User: The target is a Cyanovirin-N domain-containing protein from Bipolaris.

Target: MLFSRLPLFATLLSVATAWEATFYNAPDCDANGLTIYRSMTSDSYGTCIELDGTLYTDVQCRQYINGGASNSECTDDNIFPISTLFTYDGTYQCRSYYAAGCEGLYDEQSKHVVGAPFQKECATYTKQYKSFGCTKFSS

Starting minibinder: NQRRREEIRDFEQFLDRAKEVAALIPKAEAELIAAGGKDPDLIQKYEQAIAQKQQVIDVYKARRAARQ

Computed backbone of the complex, before any changes:
Amino acid sequence: MLFSRLPLFATLLSVATAWEATFYNAPDCDANGLTIYRSMTSDSYGTCIELDGTLYTDVQCRQYINGGASNSECTDDNIFPISTLFTYDGTYQCRSYYAAGCEGLYDEQSKHVVGAPFQKECATYTKQYKSFGCTKFSS
Amino acid sequence: NQRRREEIRDFEQFLDRAKEVAALIPKAEAELIAAGGKDPDLIQKYEQAIAQKQQVIDVYKARRAARQ
């Protein structure tokens, strides 16, 4: 009797994240030994992120300290983000808003032309932003 | 070790100033809105608070660059 090997198909559902952003309390996405930064990822678009430390159940958040030497789940403390590192593949765009709630005026923080290479971009917040959000790019 | 202590001091000063400016901007904005949004002295105060944030960032970056 031949027992056919049944591959245990441990499909790690590598959920392709819808968007990813890292927020630093230093300019220029500098992960020096003093920086605190938060890596945020989500598998859904449209969540408005207040830049005040608020946590969201649909956004995975990991906080790194001492330049990445230690990490933990994010707390609701405000780290006063000064720069962000966006990672995108041309299917979404992210915006930083001057008002809470992702309303009103904004600056584009990351945007990718469909078909262009995968990119990471750092933006130092020289303006007063209160919220941040990513939406699927309609093309 | 002296370089490390200077880095810590400079970064802590940066964070203290950044928090201070982060509190000033919304206060100046609220005062301007409450006065009708057209008072030139309040507009200047609001613009100065924003400029202070840029200066805080620029000073820190300059100090960091000088240590390298």
């Amino acid at each position: 009797m031949l027992f056919s090997r049944l591959p245990l198909f441990a499909t790690l559902l590598s959920v392709a994240t819808a968007w990813e952003a890292t927020f630093y309390n230093a300019p220029d996405c500098d992960a020096n030994g003093l920086t605190i930064y938060r890596s945020m990822t989500s598998d859904s678009y449209g969540t408005c992120i207040e830049l005040d430390g608020t946590l969201y159940t649909d956004v995975q958040c990991r906080q790194y300290i001492n330049g990445g030497a230690s990490n933990s789940e994010c707390t609701d403390d405000n780290i006063f983000p000064i720069s962000t590192l966006f990672t995108y593949d041309g299917t979404y765009q992210c915006r930083s808003y001057y008002a809470a709630g992702c309303e009103g005026l904004y600056d584009e923080q990351s945007k990718h032309v469909v078909g262009a290479p995968f990119q990471k971009e750092c933006a130092t917040y020289t303006k007063q932003y209160k919220s941040f959000g990513c939406t699927k790019f309609s093309s | 070790n002296q370089r490390r202590r200077e880095e810590i001091r400079d970064f802590e000063q940066f964070l203290d100033r950044a928090k201070e400016v982060a509190a000033l901007i919304p206060k100046a904005e609220a005062e301007l809105i409450a006065a009708g949004g057209k008072d030139p002295d309040l507009i200047q105060k609001y613009e100065q608070a924003i400029a202070q944030k840029q200066q805080v960032i620029d000073v820190y970056k300059a100090r960091r660059a000088a240590r390298q």

Advisor: All structures and binding changes described here are predictions, not measurements.

User: The first design carries Phe11Tyr, Ala18Ser and Lys19Arg in helix 1. Phe11 touches target Asn25, Ala26 and Leu34, Lys19 touches target Phe80, and Ala18 has no steady contact. True or false: predicted binding weakens.

Advisor: True, greatly, so the starting design remains the parent. No reliable pose emerges to show which mutation is responsible.

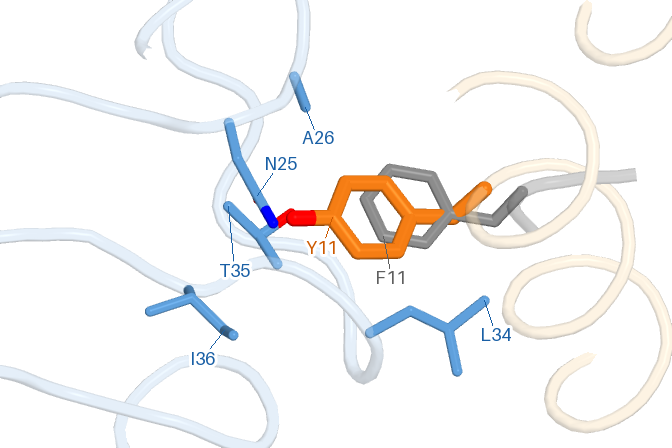
Phe11Tyr overlaid on the parent's pose, with the old side chain gray, the new orange, and target residues including Asn25, Ala26 and Leu34 blue. Only one of the repeated predictions is pictured each time, with dashes for its possible hydrogen bonds; only those that persist from model to model count as bonds in the text.

User: What happens with Lys19Arg, Pro26Asp and Lys53Phe? Lys19 meets target Phe80, Pro26 has no steady partner, and Lys53, in helix 2, hydrogen-bonds to target Lys127's backbone.

Advisor: Predicted binding improves greatly, making this the parent. Arg19 keeps target Phe80, Asp26 replaces binder Glu29 as target Lys130's salt-bridge partner, and Phe53 lies against target Thr126 and Lys127. Binder Ala18 gains target Phe80 and binder Tyr46 hydrogen-bonds to target Lys127, while binder Ile25 leaves target Gln128. Better packing and charge pairing may both contribute.

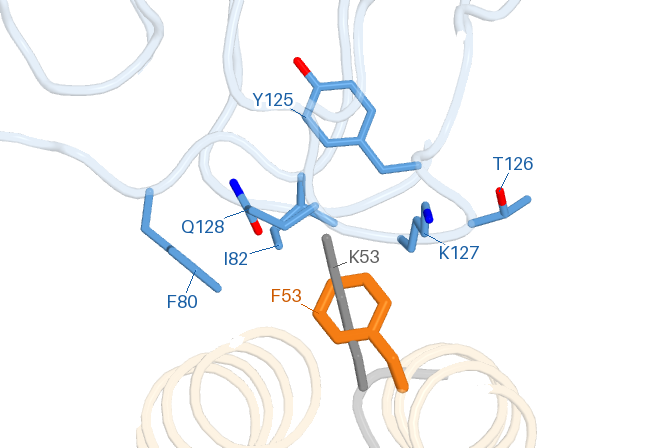
Lys53Phe beside target Thr126, Lys127 and Gln128.

User: Is the target predicted to be bound less tightly after Phe11Val and Lys61Asp? Phe11 covers target Asn25, Ala26 and Leu34; Lys61 touches target Pro27 and salt-bridges target Asp28.

Advisor: Yes, far less tightly, by prediction, with no dependable pose. Valine may be too short, and aspartate may repel target Asp28.

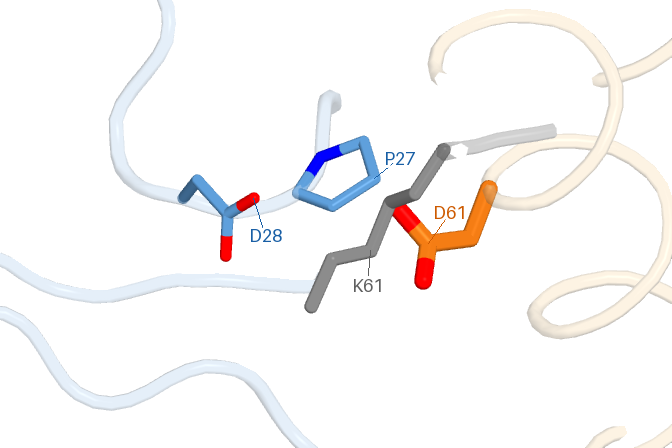
Lys61Asp beside target Pro27 and Asp28.

User: Classify the predicted effect of Val21Leu with Asp58Leu as affinity-enhancing, affinity-reducing or neutral. The old residues, one per helix, make no steady target contact.

Advisor: Affinity-enhancing in the prediction, so this becomes the parent. Neither leucine steadily touches the target, though binder Arg64 trades target Asp28 for Asn32. The contacts don't explain the gain; leucine might stabilize the helices.

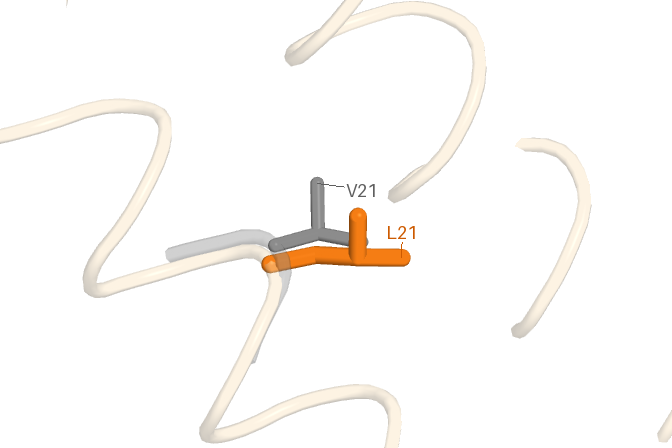
Val21Leu, with no target residue close enough to draw.

User: Is the binder improved by Ile8Ala and Glu29Met? Ile8 grazes target Leu34, and Glu29 grazes target Lys127.

Advisor: It appears not; predicted binding worsens. Ala8 still grazes target Leu34, Met29 has no steady partner, and binder Arg64 returns from target Asn32 to Asp28. The cause is unclear.

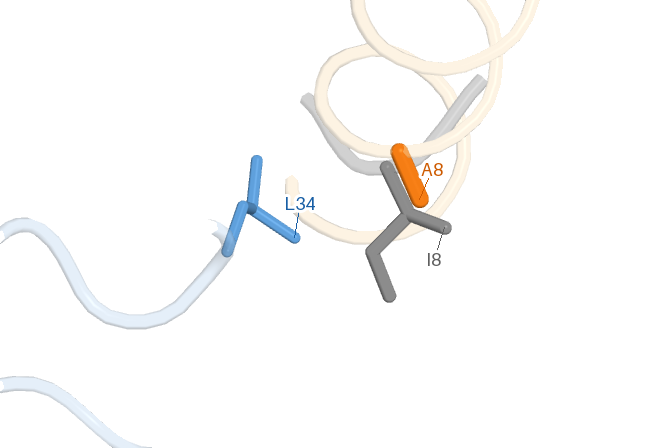
Ile8Ala beside target Leu34.

User: True or false: Asp16Glu, Ala18Ser and Arg19Lys weaken predicted binding. Asp16 has no steady contact; Ala18 and Arg19 touch target Phe80, and Arg19 hydrogen-bonds to target Asn78's backbone.

Advisor: False; predicted binding is roughly equal, and the parent stays. Ser18 and Lys19 keep target Phe80, and Glu16 remains unengaged. The backbone bond and binder Phe11's contact with target Ala26 disappear, suggesting neither is essential.

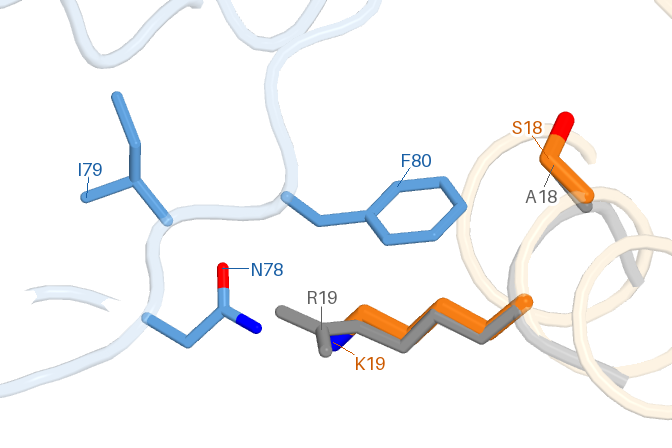
Arg19Lys and Ala18Ser beside target Asn78, Ile79 and Phe80.

User: What happens with Ala22Ser and Phe53Arg? Ala22 touches target Phe80, and Phe53 rests on target Thr126 and Lys127.

Advisor: Binding is expected to stay level, so neither is kept. Ser22 retains target Phe80, while Arg53 hydrogen-bonds to target Gln128 and the backbone of target Tyr125 and Thr126. These bonds may compensate for the lost ring.

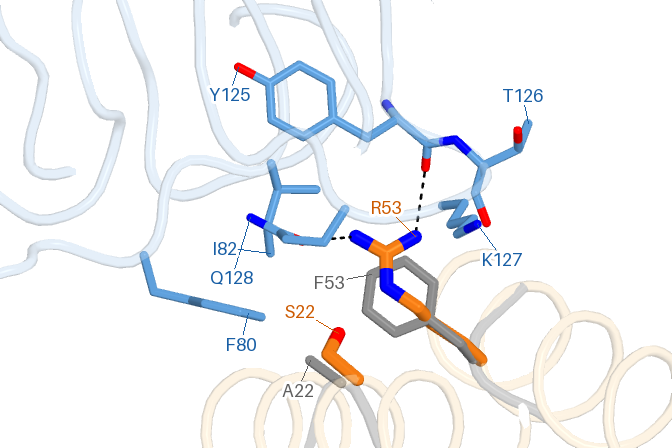
Phe53Arg and Ala22Ser beside target Phe80, Tyr125, Thr126 and Gln128.

User: Will predicted binding be looser after Phe11His and Asp26Leu? Phe11 contacts target Asn25, Ala26 and Leu34; Asp26 salt-bridges target Lys130.

Advisor: Yes, much looser, as modelled. His11 hydrogen-bonds to target Asn25's backbone and keeps the other partners. Leu26 touches target Lys130 but cannot pair with its charge. The lost salt bridge, the more polar ring, or both could be responsible.

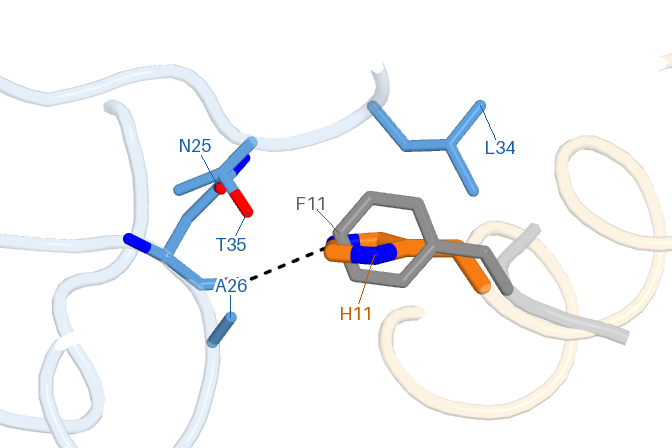
Phe11His beside target Asn25, Ala26 and Leu34.

User: Classify Glu7Tyr, Ala18Lys and Tyr46Asn together. Glu7 brushes target Leu34, Ala18 touches target Phe80, and Tyr46 hydrogen-bonds to target Lys127.

Advisor: Predicted to be strongly affinity-reducing. Tyr7 hydrogen-bonds to the target backbone at Asn32 and Leu34, and Lys18 at Phe80, but Asn46 disengages. Binder Phe14 and Ala22 lose target Ile82 and Phe80, respectively, so the long lysine may disturb neighbouring packing.

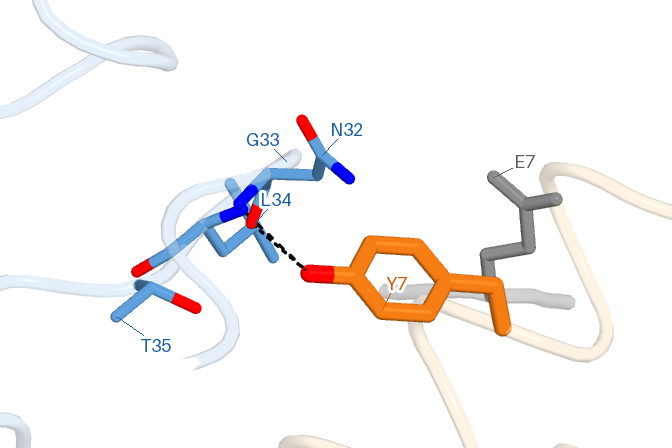
Glu7Tyr beside target Asn32, Gly33 and Leu34.

User: Do Glu7Ile and Ala18Glu improve the binder? Glu7 skims target Leu34, and Ala18 sits against target Phe80.

Advisor: Apparently not; computed binding is far worse. Ile7 still only skims target Leu34, while Glu18 meets target Ile82 instead of Phe80. A larger, charged residue probably suits this hydrophobic spot poorly, though its effect isn't isolated.

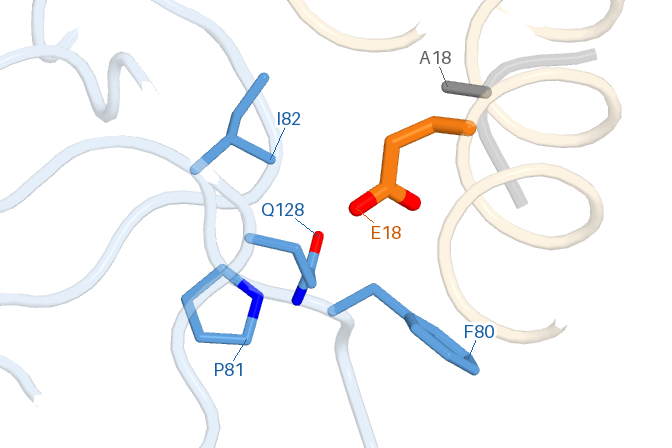
Ala18Glu beside target Phe80, Pro81 and Ile82.

User: True or false: Arg19Phe with Gln54Ala lowers predicted affinity. Arg19 engages target Phe80 and Asn78, and Gln54 touches target Thr126.

Advisor: True, predicted affinity falls sharply. Phe19 keeps target Phe80 without the backbone bond to Asn78, and Ala54 loses its contact. Since lysine is tolerated at 19 without that bond, the rigid ring or the missing glutamine seems a likelier cause.

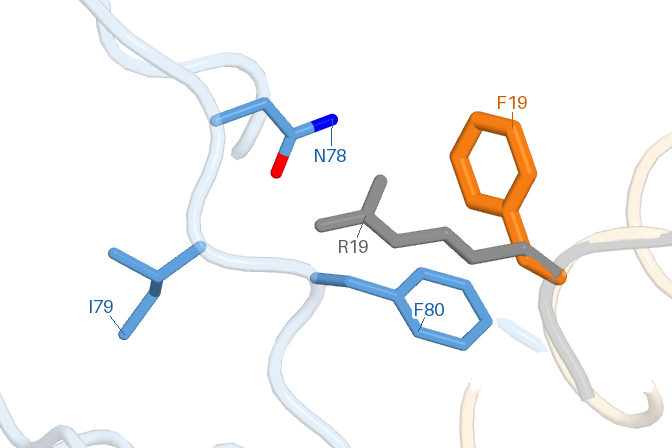
Arg19Phe beside target Asn78, Ile79 and Phe80.

User: What happens with Phe53Ser and Arg64Leu in helix 2? Phe53 lies on target Thr126 and Lys127; Arg64 salt-bridges target Asp30 and touches target Asn32.

Advisor: Binding is predicted to deteriorate. Ser53 only brushes target Thr126, and Leu64 hardly reaches target Asp30. Reduced packing and the missing charge pair may both matter.

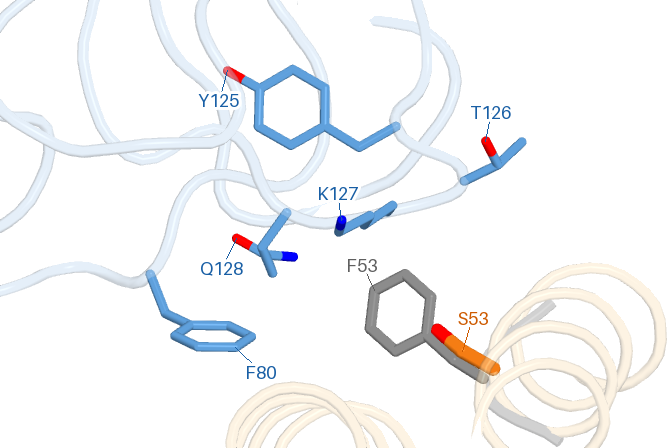
Phe53Ser beside target Thr126 and Lys127.

User: Is the target predicted to be held less tightly after Leu15Tyr and Phe53Leu? Leu15 touches target Asn25, and Phe53 covers target Thr126 and Lys127.

Advisor: Yes, far less tightly in the prediction. Tyr15 adds target Phe80 and a hydrogen bond to target Ile79's backbone, but Leu53 disengages and binder Phe11 loses target Asn25. Tyrosine may crowd its neighbour, and leucine may lack reach.

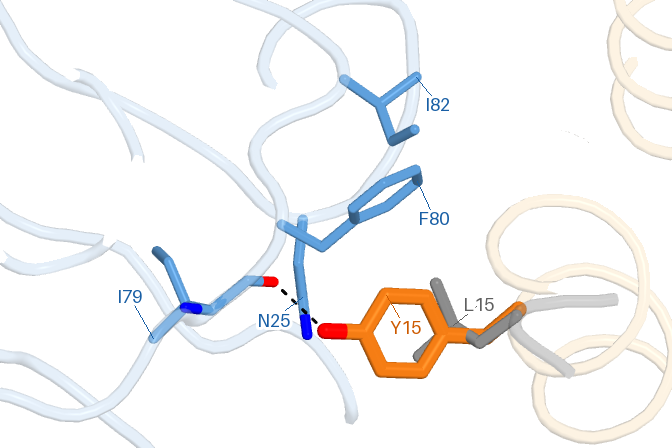
Leu15Tyr beside target Asn25, Ile79 and Phe80.

User: Classify Phe53His with Arg64Glu. Phe53 contacts target Thr126 and Lys127, and Arg64 contacts target Asp30 and Asn32.

Advisor: Strongly affinity-reducing, as computed. His53 hydrogen-bonds to target Thr126's backbone, Glu64 has no steady partner, and binder Ala18 loses target Phe80. Repulsion between glutamate and the target's acidic loop plausibly contributes.

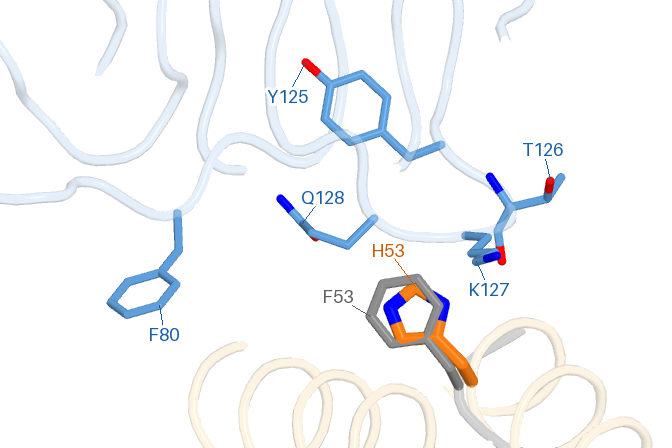
Phe53His beside target Thr126 and Lys127.

User: Is the binder improved by Glu31Ala and Phe53Tyr? Glu31 has no steady contact, while Phe53 meets target Thr126 and Lys127.

Advisor: It appears not; predicted binding is about the same, and the parent stays. Tyr53 rests on target Thr126 and Gln128, hydrogen-bonding to the latter. Its ring probably provides comparable packing.

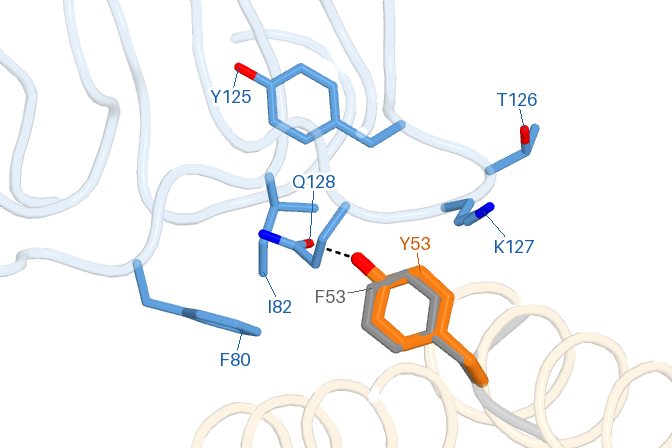
Phe53Tyr beside target Thr126 and Gln128.

User: True or false: Gln2Arg, Ala18Lys and Phe53Tyr weaken predicted binding. Gln2 has no steady partner, Ala18 touches target Phe80, and Phe53 touches target Thr126 and Lys127.

Advisor: True, the predicted loss is large. Arg2 stays unengaged, and Tyr53 meets target Ile82, Lys127 and Gln128. Lys18 bonds to target Phe80's backbone and touches target Ile82, which binder Phe14 loses; binder Tyr46 also loses its hydrogen bond. With Tyr53 tolerated earlier, Lys18 is the main suspect.

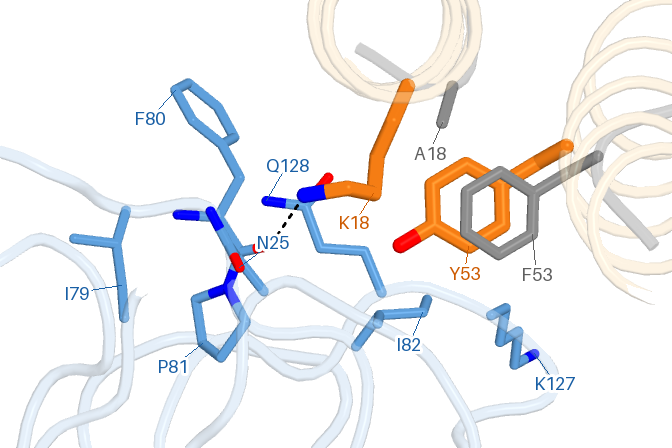
Phe53Tyr and Ala18Lys beside target Phe80, Ile82, Lys127 and Gln128.

User: What happens with Ala18Tyr, Phe53Tyr and Lys61Leu? Ala18 meets target Phe80, Phe53 meets target Thr126 and Lys127, and Lys61 touches target Pro27 and salt-bridges target Asp28.

Advisor: Predicted binding deteriorates greatly. Tyr53 keeps the same partners, Tyr18 contacts target Phe80 and Ile82 and bonds to target Pro81's backbone, and Leu61 retains only target Pro27. Bulk at 18 and the lost charge at 61 are both plausible causes.

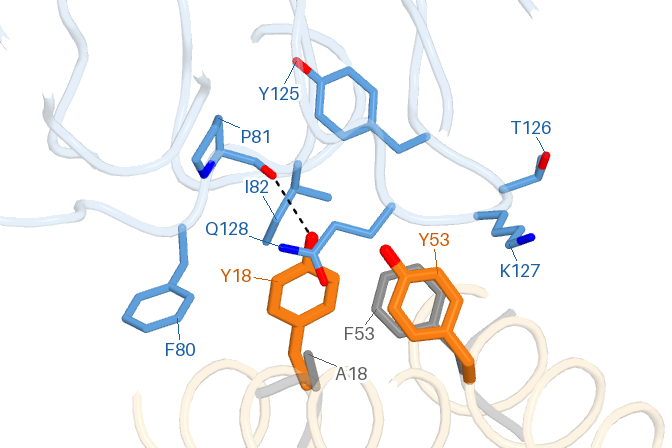
Phe53Tyr and Ala18Tyr beside target Phe80, Ile82, Thr126 and Lys127.

User: Which design is best overall?

Advisor: The parent carrying Lys19Arg, Val21Leu, Pro26Asp, Lys53Phe and Asp58Leu. It is predicted to bind far better than the start, with a confidently modelled interface.

Sequence: NQRRREEIRDFEQFLDRARELAALIDKAEAELIAAGGKDPDLIQKYEQAIAQFQQVILVYKARRAARQ

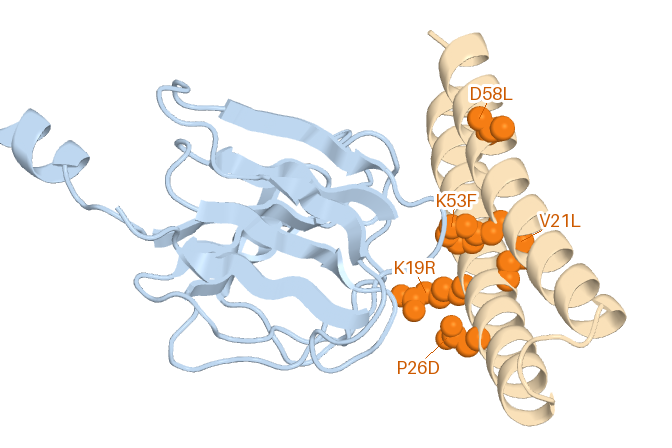
The final complex, with the target pale blue, the binder pale orange and side chains differing from the start as orange spheres.

User: What does this target want from a binder?

Advisor: The predictions favor hydrophobic packing, mostly against its loops, flanked by complementary charges. Because the mutations come in groups, individual preferences are inferences.

On helix 1, they favor Phe11 against target Asn25, Ala26 and Leu34, with binder Phe14 and Leu15 packing nearby. Target Phe80 suits small residues, alanine or serine, at binder positions 18 and 22, and arginine or lysine at 19. Binder Asp26 supplies an acidic partner for target Lys130.

On helix 2, they favor phenylalanine, tyrosine or arginine at 53, long enough to reach the target loop around Thr126, supported by binder Tyr46 and Gln54. Binder Ile57 and Tyr60 cover target Pro27, while positive Lys61 and Arg64 pair with target Asp28 and Asp30. Leucines at binder positions 21 and 58 help as a pair without steady target contact.

The predictions disfavor designs that put large residues at 18, replace Phe11, shorten residue 53 or remove the charge pairs, even when new hydrogen bonds form.